The binder covers a largely helical surface of an ApeA N-terminal domain-containing protein from Sulfitobacter sp. EhC04, where aromatic and aliphatic side chains lie among polar and charged ones. Every structure and outcome here is computed, and none has been checked by experiment.

Target sequence: MTQELFMHFDPATSQNTRRLIPGYDQLEPRRLVRMFEFSLVWQLFEGRVFQSEDVAVRIQEYWYRGLHAEIAEQTAADFHFFKHRYQDADDATHRFDILLGDRGENLRLCIQSGLADDANDHQKTRACAAVCYRLRNNLFHGRKADYGFEEQDGNFERATHFMNTCLHVLV

Starting 72-residue minibinder: MEDLTEEEQARYIDYLFELFAALVDDSEESREEVRSVITEEEAEAAFDFAQRSGFSDRSSRYLRRIIYRIYH

Predicted structure:
Amino acid sequence: MTQELFMHFDPATSQNTRRLIPGYDQLEPRRLVRMFEFSLVWQLFEGRVFQSEDVAVRIQEYWYRGLHAEIAEQTAADFHFFKHRYQDADDATHRFDILLGDRGENLRLCIQSGLADDANDHQKTRACAAVCYRLRNNLFHGRKADYGFEEQDGNFERATHFMNTCLHVLV
Amino acid sequence: MEDLTEEEQARYIDYLFELFAALVDDSEESREEVRSVITEEEAEAAFDFAQRSGFSDRSSRYLRRIIYRIYH
């Protein structure tokens, strides 16, 4: 996707934000509300944690310094949700491939290592951040079936909580 | 909040996304466009809907700042 859909917004078409989320009109209000909160919090998360740098590079090469134990402790439920969904569940391999899609392969090892049984707190929080990034990219760049196929209600709630926790601890 | 219809919920969600789009674009032109189609009263109703939907305190404060920036 070009830089960010929102950064390329044409003011004359701002009321067409609905068109930027594939399948918007087919999604239940409960799901859209969670997606909105996720999008709102992602904007803060991106701006304060990654600033002007490439998000994938920051996550892979110099994911935040310090406080990872505190973050990991407060986001344990989010981590276990993603670990189950993307590693431990019977259909996790399929879900993980969808999470990465065509453009997220560079994050495969980062997420796999952080969801592994022997991951340390830095690896765990790094993997959660990478999941949030993939969810954001899929939300505005995903195939039209991705939302219904994935049953992603829990994803956005957990990702939102993870990002808010990072913002609370780091900012 | 009482039983909002799906149409009412969809309308408030549309408002939330339009308010957010104006933040991302962050221009006076975008804010003016939003003000022309969403009254401050409607934006506050969308905020109340978000609160009742269980937004975190941080999400609520950020949404409040967006609305303030657009209408004040």

Binder helix 1 lies along target Tyr24, Pro29 and Phe36, while helix 4 and the preceding loop meet target Glu37, Leu40 and Leu44. All mutations are in the binder, each variant being built on and compared with the running best.

The first variant pairs p.Phe20Leu in helix 1, where phenylalanine touches target Phe36, Ser39, Leu40 and Gln43, with p.Phe49Tyr in helix 3, against target Val33. Predicted affinity rises, and both are kept. Tyr49 stays on Val33, while Leu20 cedes Gln43 to binder Val24. The smaller leucine may fit better, but neither mutation is isolated.

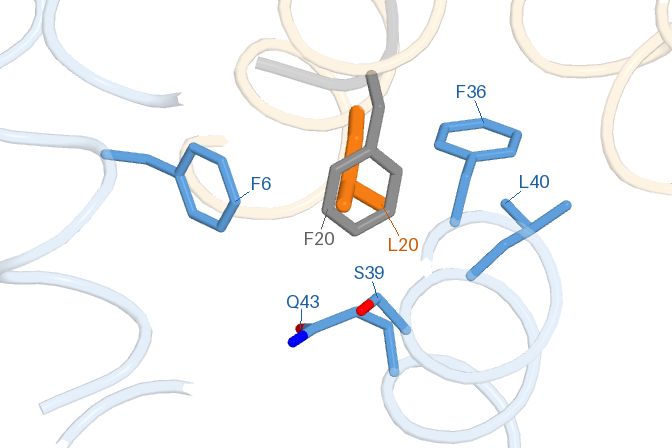
p.Phe20Leu beside target Phe36, Ser39 and Leu40, with the old side chain gray, the new orange and target residues blue. The close-ups each come from a single predicted structure, whose polar contacts are dashed; the description keeps to bonds found in a majority of the models.

Next, p.Phe55Trp alters the loop residue lying on target Val33, Phe36 and Glu37, and p.Arg58Thr a helix 4 contact with target Asn164, Leu167 and His168. This variant ranks far lower and has no reliable docked position. Tryptophan may be too bulky, or threonine too short.

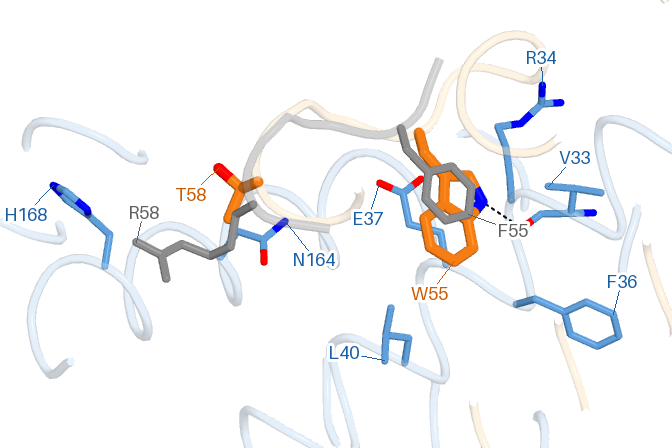
p.Phe55Trp and p.Arg58Thr near target Phe36, Glu37 and Asn164.

p.Leu20Val shortens the side chain on target Phe36, Ser39 and Leu40, while p.Glu33Val replaces helix 2's contact with target Pro11. The calculation strongly disfavors the pair and cannot place the binder confidently. Valine's β-branch suits helices poorly, which could matter at either site.

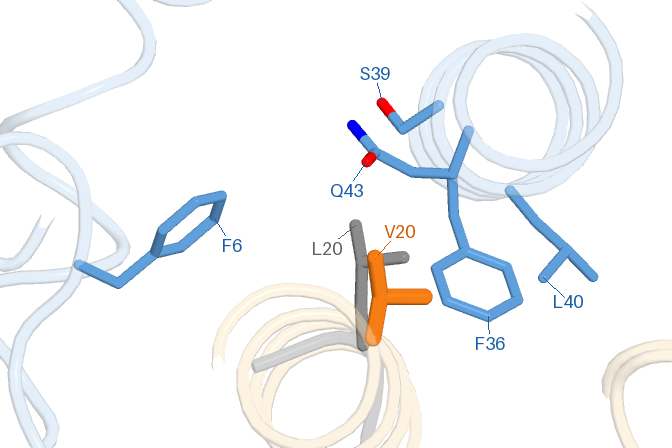
p.Leu20Val facing target Phe36, Ser39 and Leu40.

In helix 1, p.Asp14Asn neutralizes a residue that forms a salt bridge with target Arg18 and a hydrogen bond with Tyr24. Predicted affinity falls. Asparagine keeps the hydrogen bond and touches target Ser14, so the missing salt bridge is the likely cost.

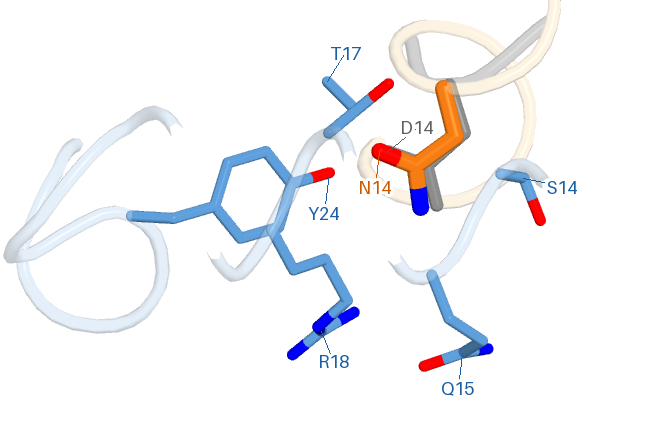
p.Asp14Asn with target Ser14, Arg18 and Tyr24.

On the same helix, p.Ile13Val trims a contact with target Pro29, Leu32 and Val33, and p.Phe17Gln removes a ring resting on target Ile21, Tyr24 and Phe36. By the model, this variant is much less likely to bind. The binder shifts, Val13 leaving target Val33 for Tyr24 and Phe36, and Gln17 losing Ile21. Poorer nonpolar packing is plausible, though either mutation could be responsible.

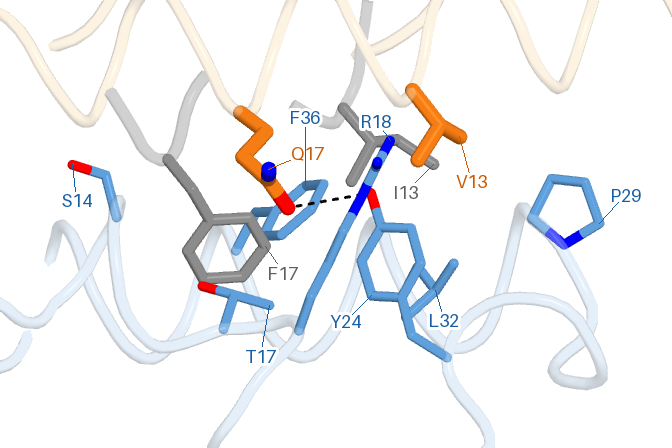
p.Ile13Val and p.Phe17Gln around target Tyr24, Leu32 and Phe36.

p.Tyr62Arg exchanges the helix 4 ring covering target Leu40 and Leu44 for a flexible cation. Predicted affinity falls sharply. Arginine keeps Leu44 but abandons Leu40, reaching target Leu167 and hydrogen bonding to Asn164, which binder Ser56 releases. The leucine patch apparently prefers a ring to a charge.

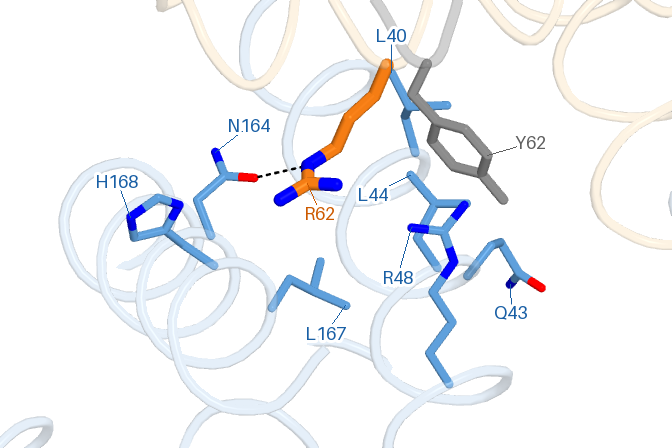
p.Tyr62Arg near target Leu40, Leu44 and Asn164.

Another variant combines p.Ile13Ala, over target Pro29, Leu32 and Val33; p.Phe55Tyr, over target Val33, Phe36 and Glu37; and p.Ser59Leu, at a helix 4 serine hydrogen bonded to target Glu37 and Asn164. It ranks far lower, with no dependable binding mode. Lost packing, a buried hydroxyl or lost hydrogen bonds could each contribute.

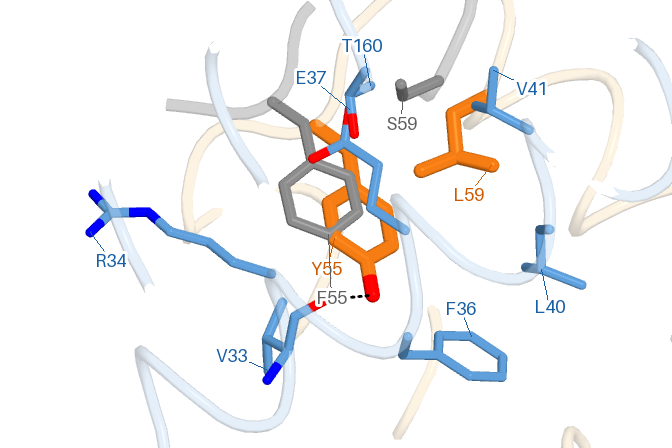
p.Phe55Tyr and p.Ser59Leu around target Val33, Phe36 and Glu37.

p.Ala10Tyr enlarges a helix 1 residue that has no consistent target contact. The calculation favors it, and it joins the running best. The ring meets target Tyr24, Pro29 and Leu32, and the residue hydrogen bonds to the backbone of target Leu27. Tyrosine probably suits this spot by covering unused nonpolar surface while offering a polar tip.

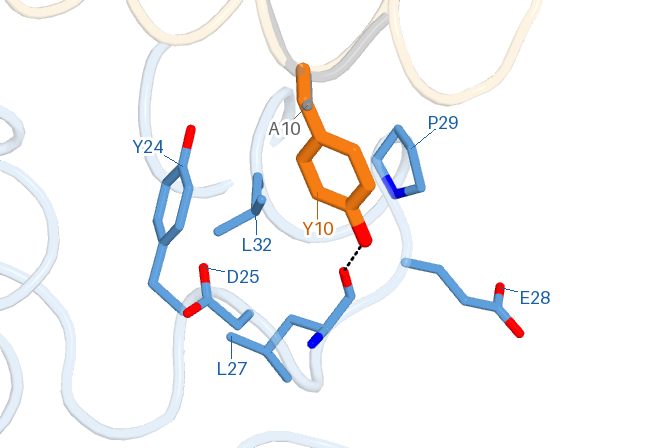
p.Ala10Tyr among target Tyr24, Leu27, Pro29 and Leu32.

p.Phe17Leu, p.Leu20Ala and p.Phe55Ala shrink side chains that share target Phe36 and also touch target Ile21, Leu40 and Val33, respectively. The variant is far less likely to bind, by the model, and its placement is uncertain. Stripping so much cover from Phe36 at once is the probable cause.

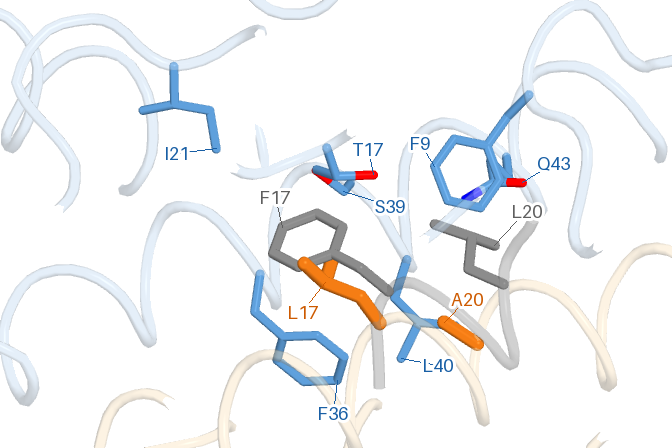
p.Phe17Leu and p.Leu20Ala near target Ile21, Phe36 and Leu40.

In helix 2, p.Ser30Ala removes a hydroxyl from a residue that only grazes target Pro11. The ranking is essentially unchanged, so serine stays. Alanine makes no lasting contact, as fits a peripheral position.

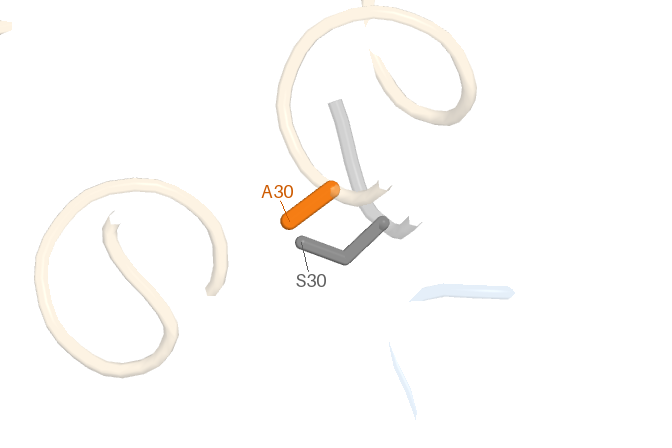
p.Ser30Ala, with no target residue near enough to draw.

p.Ser53Leu changes a helix 3 residue that touches target Val33 and makes a backbone hydrogen bond with Arg34. With it come p.Phe55Leu, on target Val33, Phe36 and Glu37, and p.Ser59Gly, at a hydrogen bond to Glu37. Predicted affinity holds about level, and none is kept. Leu53 gains target Pro29 and Arg30 but loses the Arg34 bond, Leu55 leaves Val33, and binder Ser56 supplies a hydrogen bond to Glu37 as Gly59 gives one up. Gains may offset losses.

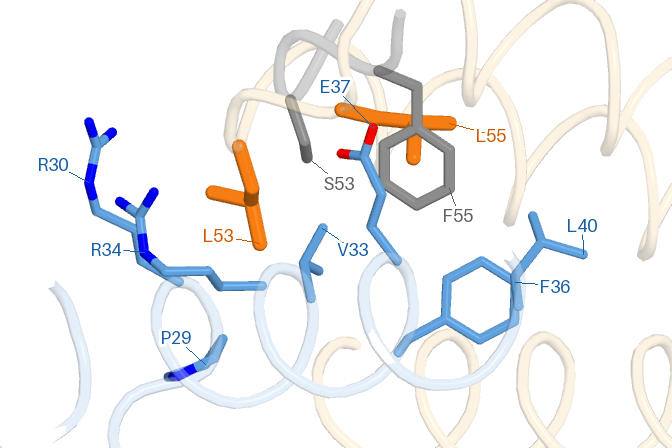
p.Ser53Leu and p.Phe55Leu beside target Arg30, Val33 and Phe36.

p.Ile13Tyr, over target Tyr24, Pro29, Leu32 and Val33, accompanies p.Asp14Trp, at the hydrogen bond to Tyr24, and p.Leu63Val, in helix 4 against target Phe36. The combination is heavily disfavored by the calculation. Trp14 spreads across target Phe9, Pro11 and Arg18, but the binder shifts, Tyr13 loses Pro29 and Val63 leaves Phe36. The big rings may push helix 1 out of place.

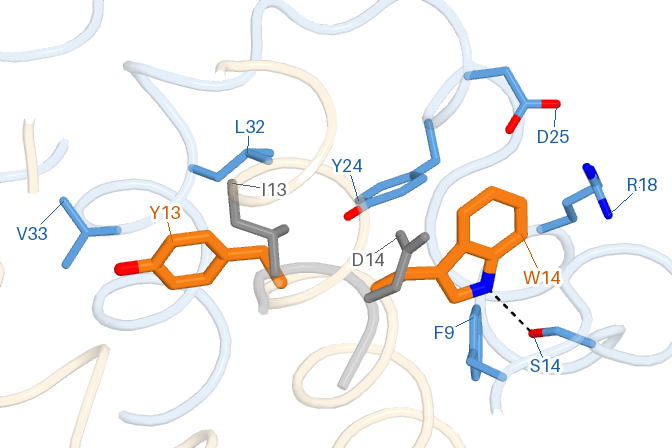
p.Ile13Tyr and p.Asp14Trp near target Arg18, Tyr24 and Leu32.

p.Glu29Arg, in helix 2 with no regular target contact, comes with p.Arg58Ile, on target Leu44, Asn164 and Leu167, and p.Tyr62Phe, on target Leu40 and Leu44. This variant ranks higher and becomes the running best. Arg29 remains unengaged, Ile58 keeps Asn164 and Leu167, Phe62 adds target Gln43, and binder Phe55 reaches Leu40. A less polar helix 4 plausibly suits these leucines, although credit cannot be divided.

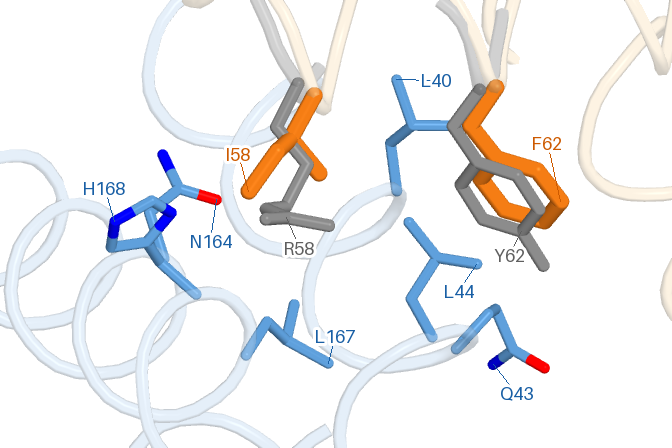
p.Arg58Ile and p.Tyr62Phe against target Leu40, Leu44 and Leu167.

p.Phe17Ser takes away the ring on target Thr17, Ile21 and Phe36. Predicted affinity scarcely moves, and phenylalanine is retained. Serine only brushes Thr17 and Phe36, and the contacts do not explain the tolerance. In this background the ring seems dispensable, which cautions against blaming position 17 for earlier losses.

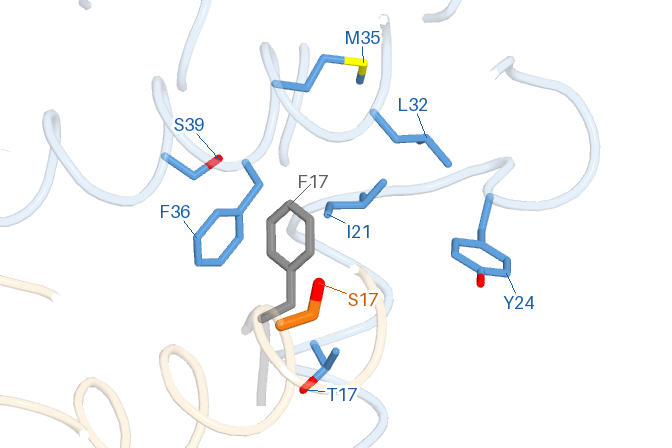
p.Phe17Ser beside target Thr17, Ile21 and Phe36.

p.Phe17His replaces that same ring, alongside p.Phe55Met on target Val33, Phe36, Glu37 and Leu40. The variant is less likely to bind, by the model. The binder shifts, His17 trades target Ile21 for Asn16, and Met55 loses Val33 and Leu40. Thinner loop packing may contribute, but histidine could also be responsible.

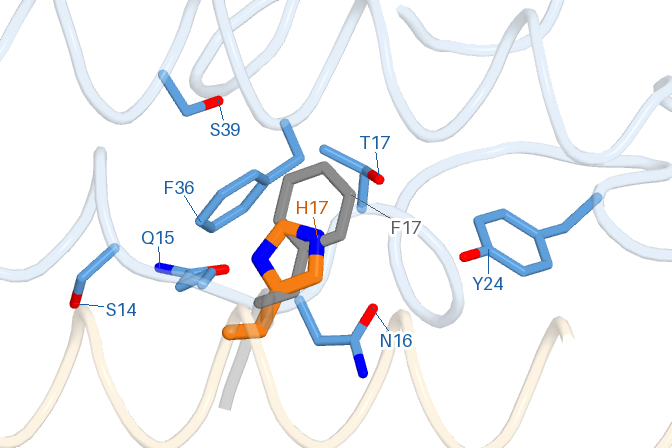
p.Phe17His near target Asn16, Thr17 and Phe36.

The best design overall carries p.Ala10Tyr, p.Phe20Leu, p.Glu29Arg, p.Phe49Tyr, p.Arg58Ile and p.Tyr62Phe. It ranks far higher than the start, with a confidently predicted interface.

Final sequence: MEDLTEEEQYRYIDYLFELLAALVDDSERSREEVRSVITEEEAEAAFDYAQRSGFSDISSRFLRRIIYRIYH

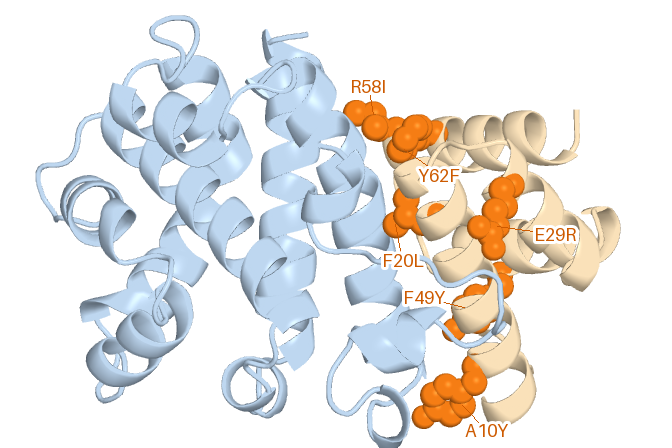
The final complex, target pale blue and binder pale orange, with mutated side chains as orange spheres.

The predictions favor nonpolar cover along target Pro29, Val33, Phe36, Leu40 and Leu44, supplied by binder Ile13, Leu20, Phe55, Ile58, Phe62 and Leu63, though these are mostly tested in combination. The clearest preferences are tyrosine at binder position 10, against target Pro29 and Leu32; an acid at 14, facing target Arg18; and an uncharged ring at 62. Small polar serines at binder 56 and 59 complement target Glu37 and Asn164, although the latter can be replaced alongside other mutations, and positions 17 and 30 tolerate small residues. The calculations argue against arginine at 62, neutralizing Asp14, crowding 13 and 14 with large rings, and shrinking several side chains around target Phe36 together.